# Mutating a nanobody against a DUF3617 family protein

The target is a DUF3617 family protein from unclassified Alphaproteobacteria.

Target sequence: MRTVFVLVSALLPSVSLADSVRHLSVPERFWGTWAPDTDLCRDHKAIFVVSAKGYVTSQASCTVQWVTETAGAGGSIYSAHMRCSNPDAPDEITEVNRVIVPNDRGELSAGPDFGQLKSYRRCPAN

Starting nanobody, numbered sequentially along the chain: QVQLVESGGGSVQAGGSLRLSCVASGDASILKQIGWFRQAPGKEREGVAALYIGIDLTYYADSVKGRFTVSLDNAKNTVYLQMNSLKPEDTALYYCAARRFQRPYFFDAKDYKYWGQGTQVTVSA

Predicted starting complex, target first:
Amino acid sequence: MRTVFVLVSALLPSVSLADSVRHLSVPERFWGTWAPDTDLCRDHKAIFVVSAKGYVTSQASCTVQWVTETAGAGGSIYSAHMRCSNPDAPDEITEVNRVIVPNDRGELSAGPDFGQLKSYRRCPAN
Amino acid sequence: QVQLVESGGGSVQAGGSLRLSCVASGDASILKQIGWFRQAPGKEREGVAALYIGIDLTYYADSVKGRFTVSLDNAKNTVYLQMNSLKPEDTALYYCAARRFQRPYFFDAKDYKYWGQGTQVTVSA
């Protein structure tokens, strides 16, 4: 009498994480000059500028390498991967990640991570 | 280590056009931002236009917006200032300036380390 052992591999359900999209440049919706409040749009230390490939503040100049867009509960969440230099040490390049969360009022929240987001308003066009 | 040389200045009548060139030589790869400045007789030097190298961003003074265009030819290490619809008020000595860093404010002349000798632009009525 031949005993046959059958190994049954249980198929575990795969849990798919939310899909992400890699952009090679910053989406146009973010281009412009941004400030914490519109009355600070002429304050050179308070503003920052976003372009297709740039993220420039008074303290850092960054070239955007790519932007990851991930679906979130309230809309897309963006993470910009950048190479930055400080004006005081222009040869020292650091890699920096910036989280950007737009809202439906044309404002954005941005920061180094979700626990440090600050709100910004778009300045009038230059 | 870096030298800037402007050219293309001259005399034109109002409504005319000129194109200025700024050629960088030496270790030009360290430059991150180029500014055009001008100085009329008896006036302070003022910023005209700026170009942010590598991030596709330019700015203009309100007095020249829509009339002037700055551009870069990387292969030639040359920045151009195309000046259209020139006015007598545009008469000045035009300077090319450069710095090794970028900031949101681009018209502070004291932040620019490298300067050309200037090229004269004269616009007659």

None of these binders has been made or tested; their structures and binding effects are all predictions.

## Design 1: R99M

Arg99, in the binder's CDR3, has no lasting contact with the target. With methionine in its place, the design is predicted to bind better and becomes the template, the best design so far and the basis for further mutations.

Met99 makes no lasting contact either. Elsewhere, binder Arg103 gains a hydrogen bond to the backbone of target Ser58, while binder Tyr52 loses contact with target Val56. The benefit is probably indirect, perhaps through the way CDR3 settles.

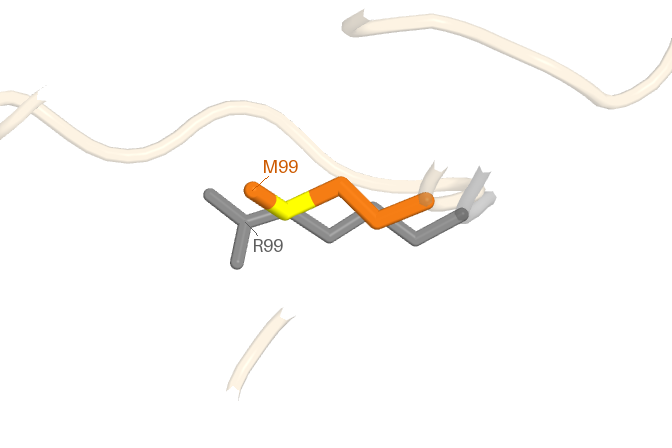
R99M, with no target residue near enough to draw; close-ups show the old side chain in gray, the new one in orange and any target residues in blue. The close-ups each come from a single predicted structure, whose polar contacts are dashed; the description keeps to bonds found in a majority of the models.

## Design 2: Y59F+F101V

In the template, CDR2 Tyr59 grazes target Asn126, and CDR3 Phe101 rests against target Pro87. The predicted effect of changing both is strongly negative, so neither mutation is kept.

Phe59 and Val101 retain those partners, and binder Tyr52 regains target Val56. However, binder Ile55 loses its backbone hydrogen bond to target Ser51, and binder Leu57 leaves target Val49. This suggests a disturbed CDR2, though the cost cannot be divided between the mutations.

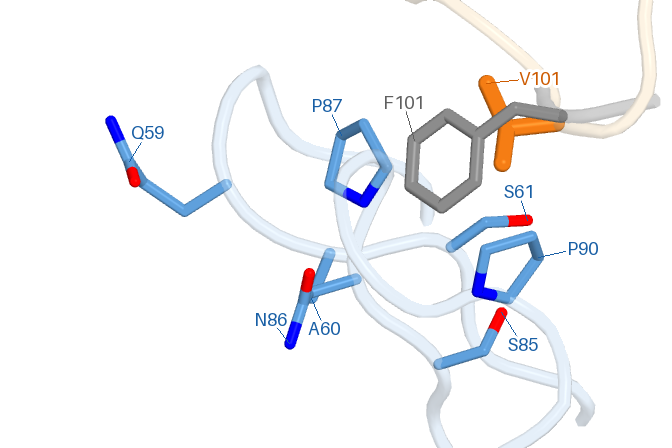
F101V, with target residues including Ser61, Pro87 and Pro90.

## Design 3: P104G

Pro104 of CDR3 nestles against target Ile47, Phe48, Val56, Thr57 and Ser58. With glycine here, predicted binding is greatly reduced, and the template keeps its proline.

The mutant cannot be placed reliably on the target, so its contacts are unknown. Proline supplies a nonpolar ring and restricts the backbone, whereas glycine has no side chain and is very flexible. The mutation probably removes both the fit to this partly hydrophobic patch and the support for the loop's shape.

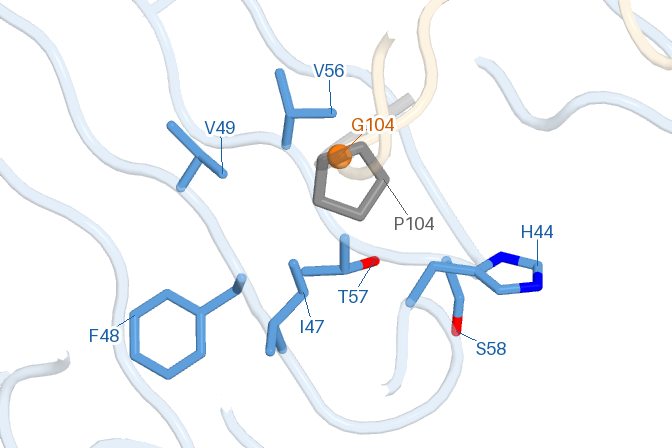
P104G, with target residues including Ile47, Phe48, Val56, Thr57 and Ser58.

## Design 4: D56Y

Asp56 in CDR2 makes only glancing contact with target Ser51, Ala52 and Lys53. The tyrosine variant comes out far behind in the prediction and is set aside.

No dependable bound arrangement emerges. A large, rigid ring may be hard to accommodate beside this target loop, or it may distort CDR2, but there are no contacts against which to check either idea.

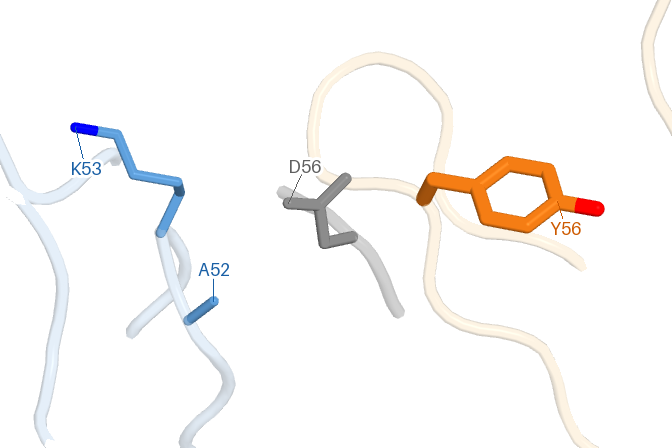
D56Y beside target Ala52 and Lys53.

## Design 5: L31I+Y59R

Leu31 in CDR1 has no persistent target partner, and Tyr59 in CDR2 just reaches target Asn126. Predicted binding is improved, and both mutations join Met99 in the template.

Ile31 also lacks a partner, while Arg59 lightly touches target Gly32, Thr33, Val49 and Asn126. A flexible, positively charged side chain may suit this spot, where the target chain ends. That makes Arg59 a plausible contributor, but an indirect effect of Ile31 cannot be excluded.

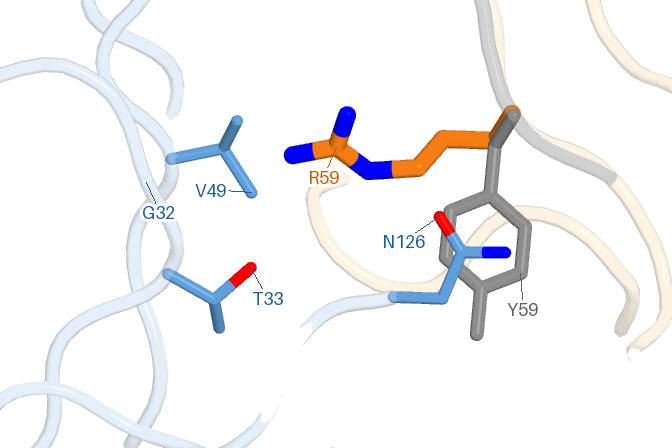
Y59R with target Gly32, Thr33, Val49 and Asn126.

## Design 6: I34V

Ile34 in CDR1 does not consistently touch the target, and valine shortens it by one carbon. Predicted binding is essentially unchanged, so the template retains isoleucine.

Val34 likewise stays out of contact, although binder Phe101 now also meets target Ala60, Ser61 and Ser85. Additional contacts in a model need not mean stronger predicted binding.

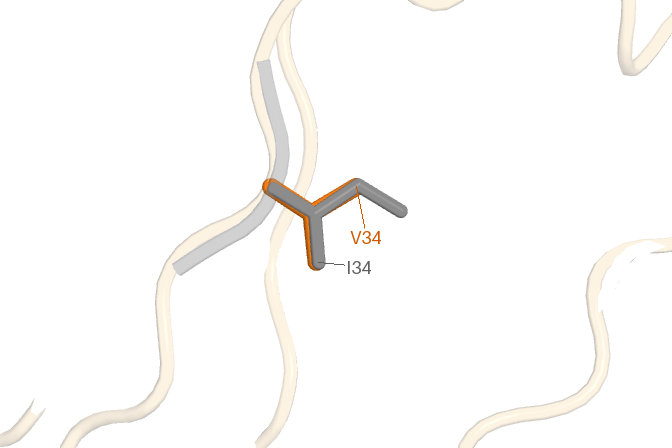
I34V, with no target residue close enough to show.

## Design 7: Q102V+Y105L

In CDR3, Gln102 lies against target Val56 and Ser61 and hydrogen bonds to the serine, while Tyr105 leans on target His44. This pair of mutations is expected to hurt badly and is not carried forward.

Val102 and Leu105 touch the same partners, and binder Pro104 gains contact with target Val56. Valine's side chain cannot form the hydrogen bond, however, and leucine offers the histidine no aromatic ring. Either loss, or both, could explain the result.

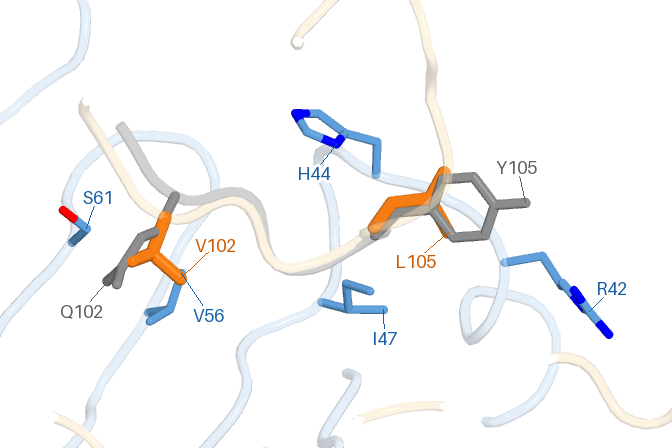
Q102V+Y105L, with target residues including His44, Val56 and Ser61.

## Design 8: Y105Q

Here binder Tyr105, the partner of target His44, changes alone. The design is predicted to bind worse, and tyrosine stays.

Gln105 still reaches the histidine, and binder Pro104 again picks up target Val56. Simply touching His44 therefore seems insufficient. A broad, rigid aromatic side chain probably complements the histidine ring better than a flexible amide does, a reading that also fits the leucine in design 7.

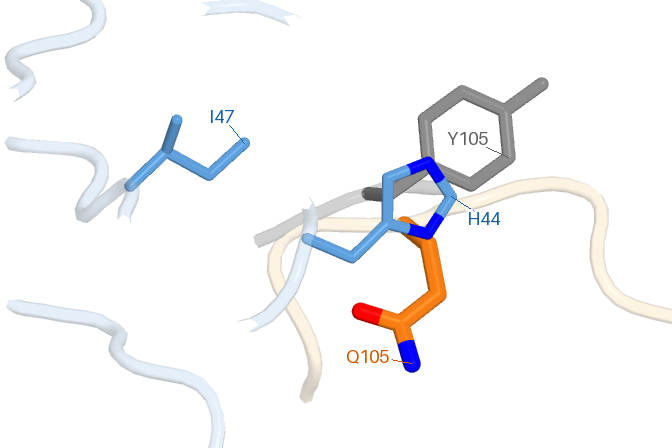
Y105Q near target His44 and Ile47.

## Design 9: L57M

Leu57 in CDR2 sits against target Val49 and Ser51. Substituting methionine has a negative predicted effect, leaving the template as it is.

Met57 touches the same residues, so the contacts do not explain the difference. Both side chains are hydrophobic and similar in size, but branched leucine may fit more snugly and give up less freedom of movement on binding.

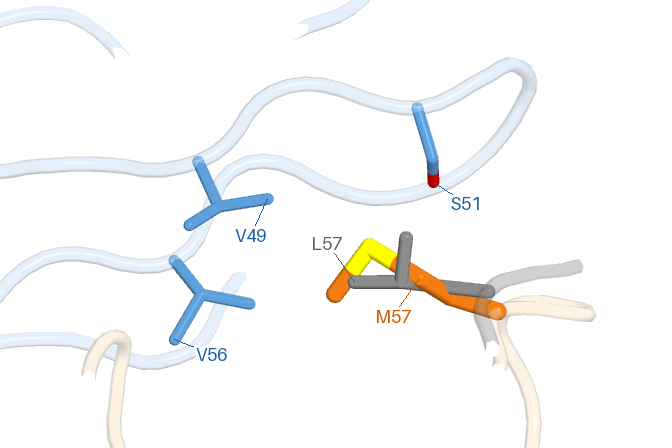
L57M with target Val49, Ser51 and Val56.

## Design 10: D56L+F106Y

CDR2 Asp56 skims target Ser51, Ala52 and Lys53, while CDR3 Phe106 rests on target Asn126. The double mutant comes out about level in the prediction and is not adopted.

Leu56 settles against target Ala52 and Lys53, and Tyr106 hydrogen bonds to Asn126, but binder Arg103 loses contact with target Pro87. The mutations may each be neutral, or they may cancel. Since the negative charge at position 56 is dispensable in this pairing, design 4 more likely reflects tyrosine's bulk or shape.

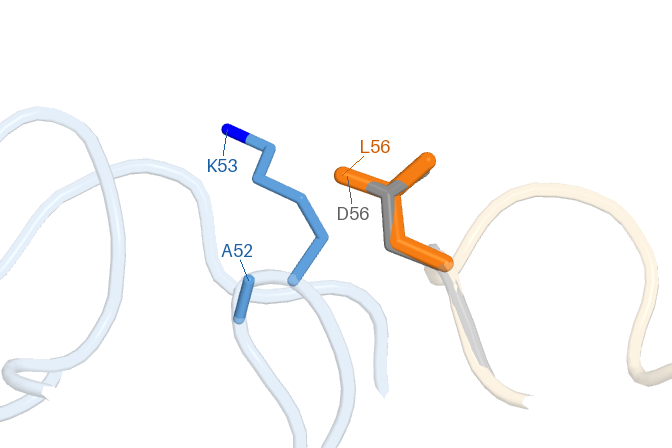
D56L next to target Ala52 and Lys53.

## Design 11: R103P+Y105G

Within CDR3, Arg103 hydrogen bonds to the backbone of target Ser58 and contacts Pro87, and Tyr105 lies against target His44. Predicted binding is sharply reduced, and both mutations are dropped.

Pro103 only brushes target Val56 and Thr57, and Gly105 hardly reaches His44. Binder Phe101 gains contacts with target Ala60, Ser61 and Asn86, evidently without making up the loss. The missing hydrogen bond, the missing aromatic ring and altered backbone flexibility are all possible causes.

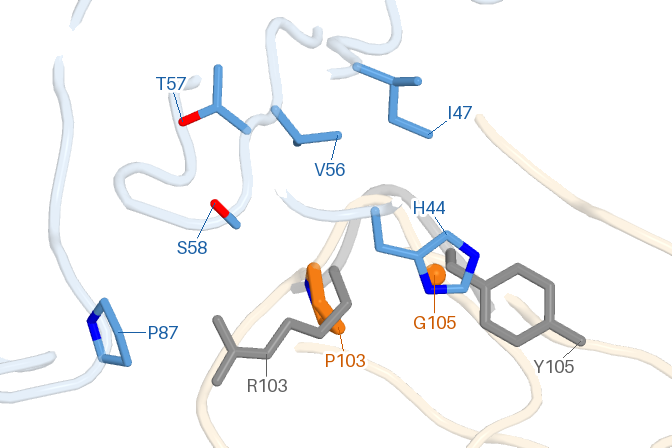
R103P+Y105G, with target residues including His44, Ser58 and Pro87.

## Design 12: I55V

Ile55 in CDR2 hydrogen bonds through its backbone to target Ser51 and fits against Lys53, Gly54 and Thr63. Valine comes out behind in the prediction, so isoleucine remains.

Val55 preserves all of these interactions, and binder Tyr52 regains target Val56, so no lost partner accounts for the result. The shorter side chain may fill the same space less completely. Target Gly54 has no side chain, which could leave room that isoleucine occupies well.

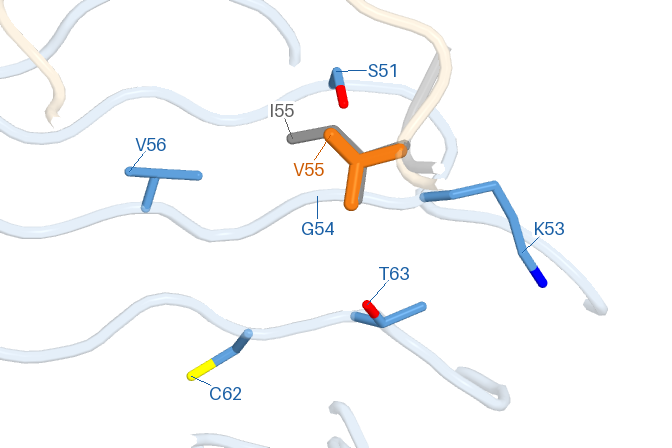
I55V, with target residues including Ser51, Lys53, Gly54 and Thr63.

## Design 13: F106H

Phe106 in CDR3 lies against Asn126, the target's last residue. Histidine is expected to help, and it enters the template alongside Ile31, Arg59 and Met99.

His106 touches Asn126 only faintly, while binder Pro104 gains contact with target Val56. A smaller, more polar ring may be easier to accommodate by the polar chain end. The Pro104 contact is not a full explanation, since it also appears in designs 7 and 8, where predicted binding falls.

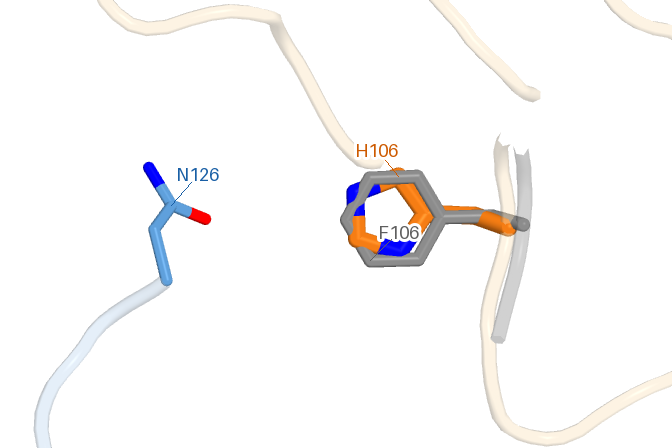
F106H beside target Asn126.

## Design 14: R59F

In the new template, CDR2 Arg59 lightly contacts target Thr33 and Val49. The phenylalanine variant is predicted to bind much worse, and arginine is retained.

Phe59 lies against target Asn126 instead, as does the binder's framework residue Lys65. The likely problem is the exchange of a flexible, charged group for a wholly nonpolar ring in fairly polar surroundings. This single mutation also suggests that Phe59 may contribute to the loss in design 2.

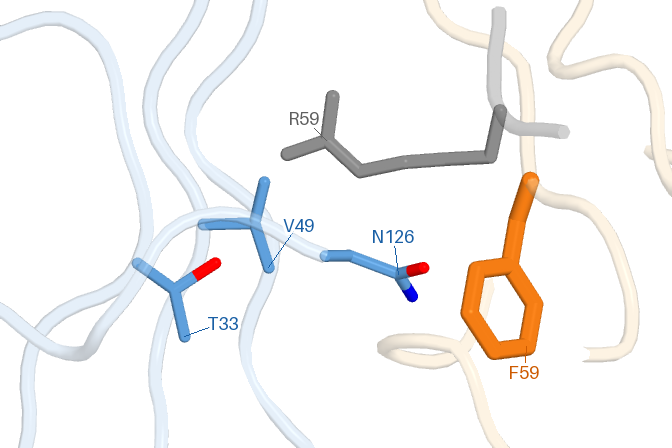
R59F with target Thr33, Val49 and Asn126.

## Design 15: I55Y+R103Q

Binder Ile55 has its backbone hydrogen bond to target Ser51 and its contacts with Lys53, Gly54 and Thr63; binder Arg103 bonds to the backbone of target Ser58. Changing them together has a large negative predicted effect, and the template stands.

Tyr55 still meets target Lys53 and Gly54 and hydrogen bonds to the Cys62 backbone, but loses the Ser51 bond and the Thr63 contact. Binder Leu57 leaves target Val49, and Gln103 merely grazes target Val56 and Ser58. Tyrosine may displace CDR2, and glutamine may be too short to replace arginine, but their effects cannot be separated.

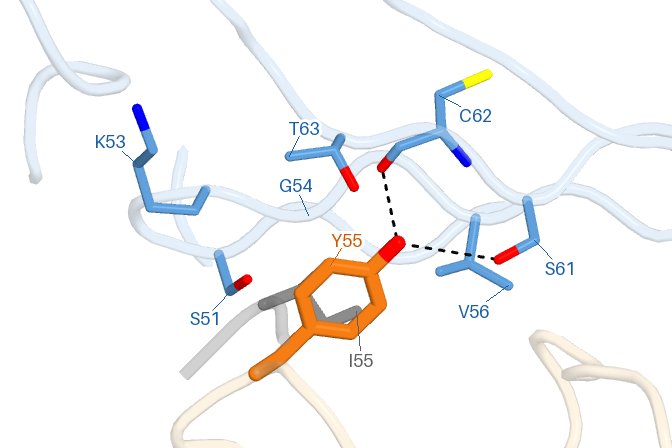
I55Y, with target residues including Ser51, Lys53, Gly54 and Cys62.

## Design 16: I55G

This mutation removes the side chain of binder Ile55, which adjoins target Lys53, Gly54 and Thr63 while its backbone bonds to Ser51. The design falls far behind in the prediction and is discarded.

Gly55 barely reaches target Ser51 and Ala52, and the hydrogen bond is gone. Binder Leu57 and Pro104 lose target Val49 and Val56, respectively, although binder Arg59 gains a hydrogen bond to target Thr33 and binder Lys65 meets target Asn126. The side chain at position 55 probably helps align the backbone: the Ser51 bond survives with similarly branched valine but is absent from the glycine and tyrosine designs.

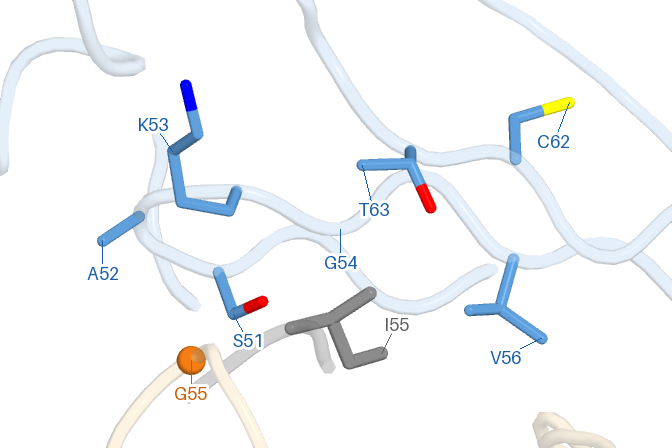
I55G, with target residues including Ser51, Ala52, Gly54 and Thr63.

## Design 17: R59K

Binder Arg59, in light contact with target Thr33 and Val49, becomes lysine. Predicted binding is about the same, and the template keeps arginine.

Lys59 makes the same faint contacts. Taken with the tyrosine and phenylalanine variants, this suggests that a long, positively charged side chain matters more here than arginine's particular geometry.

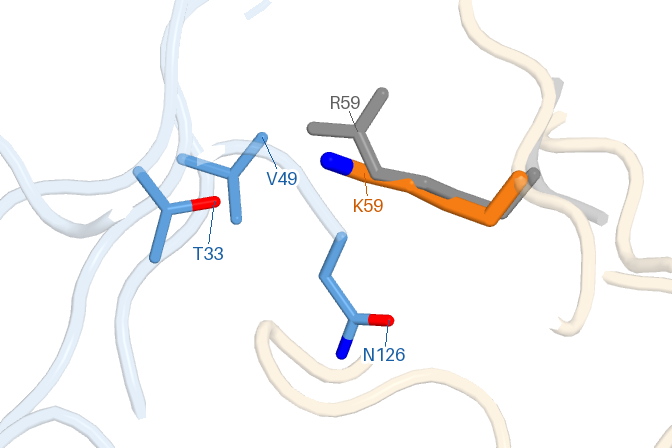
R59K near target Thr33, Val49 and Asn126.

## The final design

The best overall is design 13, which carries L31I+Y59R+R99M+F106H. It is predicted to bind far better than the starting nanobody, and its interface is modelled with confidence.

Final sequence: QVQLVESGGGSVQAGGSLRLSCVASGDASIIKQIGWFRQAPGKEREGVAALYIGIDLTRYADSVKGRFTVSLDNAKNTVYLQMNSLKPEDTALYYCAAMRFQRPYHFDAKDYKYWGQGTQVTVSA

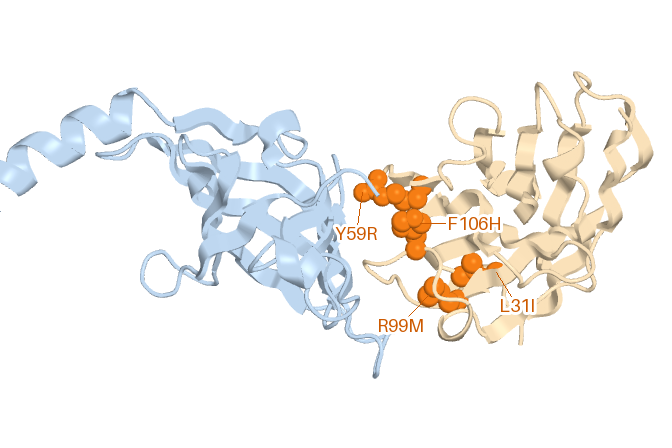
The final complex, with the target in pale blue, the binder in pale orange and side chains that differ from the start as orange spheres.

## What this target wants from a binder

In CDR2, the predictions favor branched hydrophobic side chains of closely matched size. Ile55 fits against target Lys53, Gly54 and Thr63 with its backbone bonded to Ser51, and Leu57 covers target Val49 and Ser51. Even valine at 55 or methionine at 57 reduces predicted binding.

In CDR3, they favor a rigid Pro104 against the target patch around Ile47 and Val56, and an aromatic Tyr105 beside target His44. The modelled interface also includes hydrogen bonds from Gln102 to target Ser61 and from Arg103 to the target Ser58 backbone, with Phe101 on target Pro87, although these binder residues are only mutated alongside others. The salt bridge from binder Arg100 to target Asp91 is never probed.

At the margins, the predictions favor arginine or lysine at binder position 59, histidine at 106 and, away from direct contact, methionine at 99. They argue against glycine at 55 or 104, tyrosine at 56 and phenylalanine at 59. Every predicted gain here comes from leaving the central residues intact and adjusting those around them.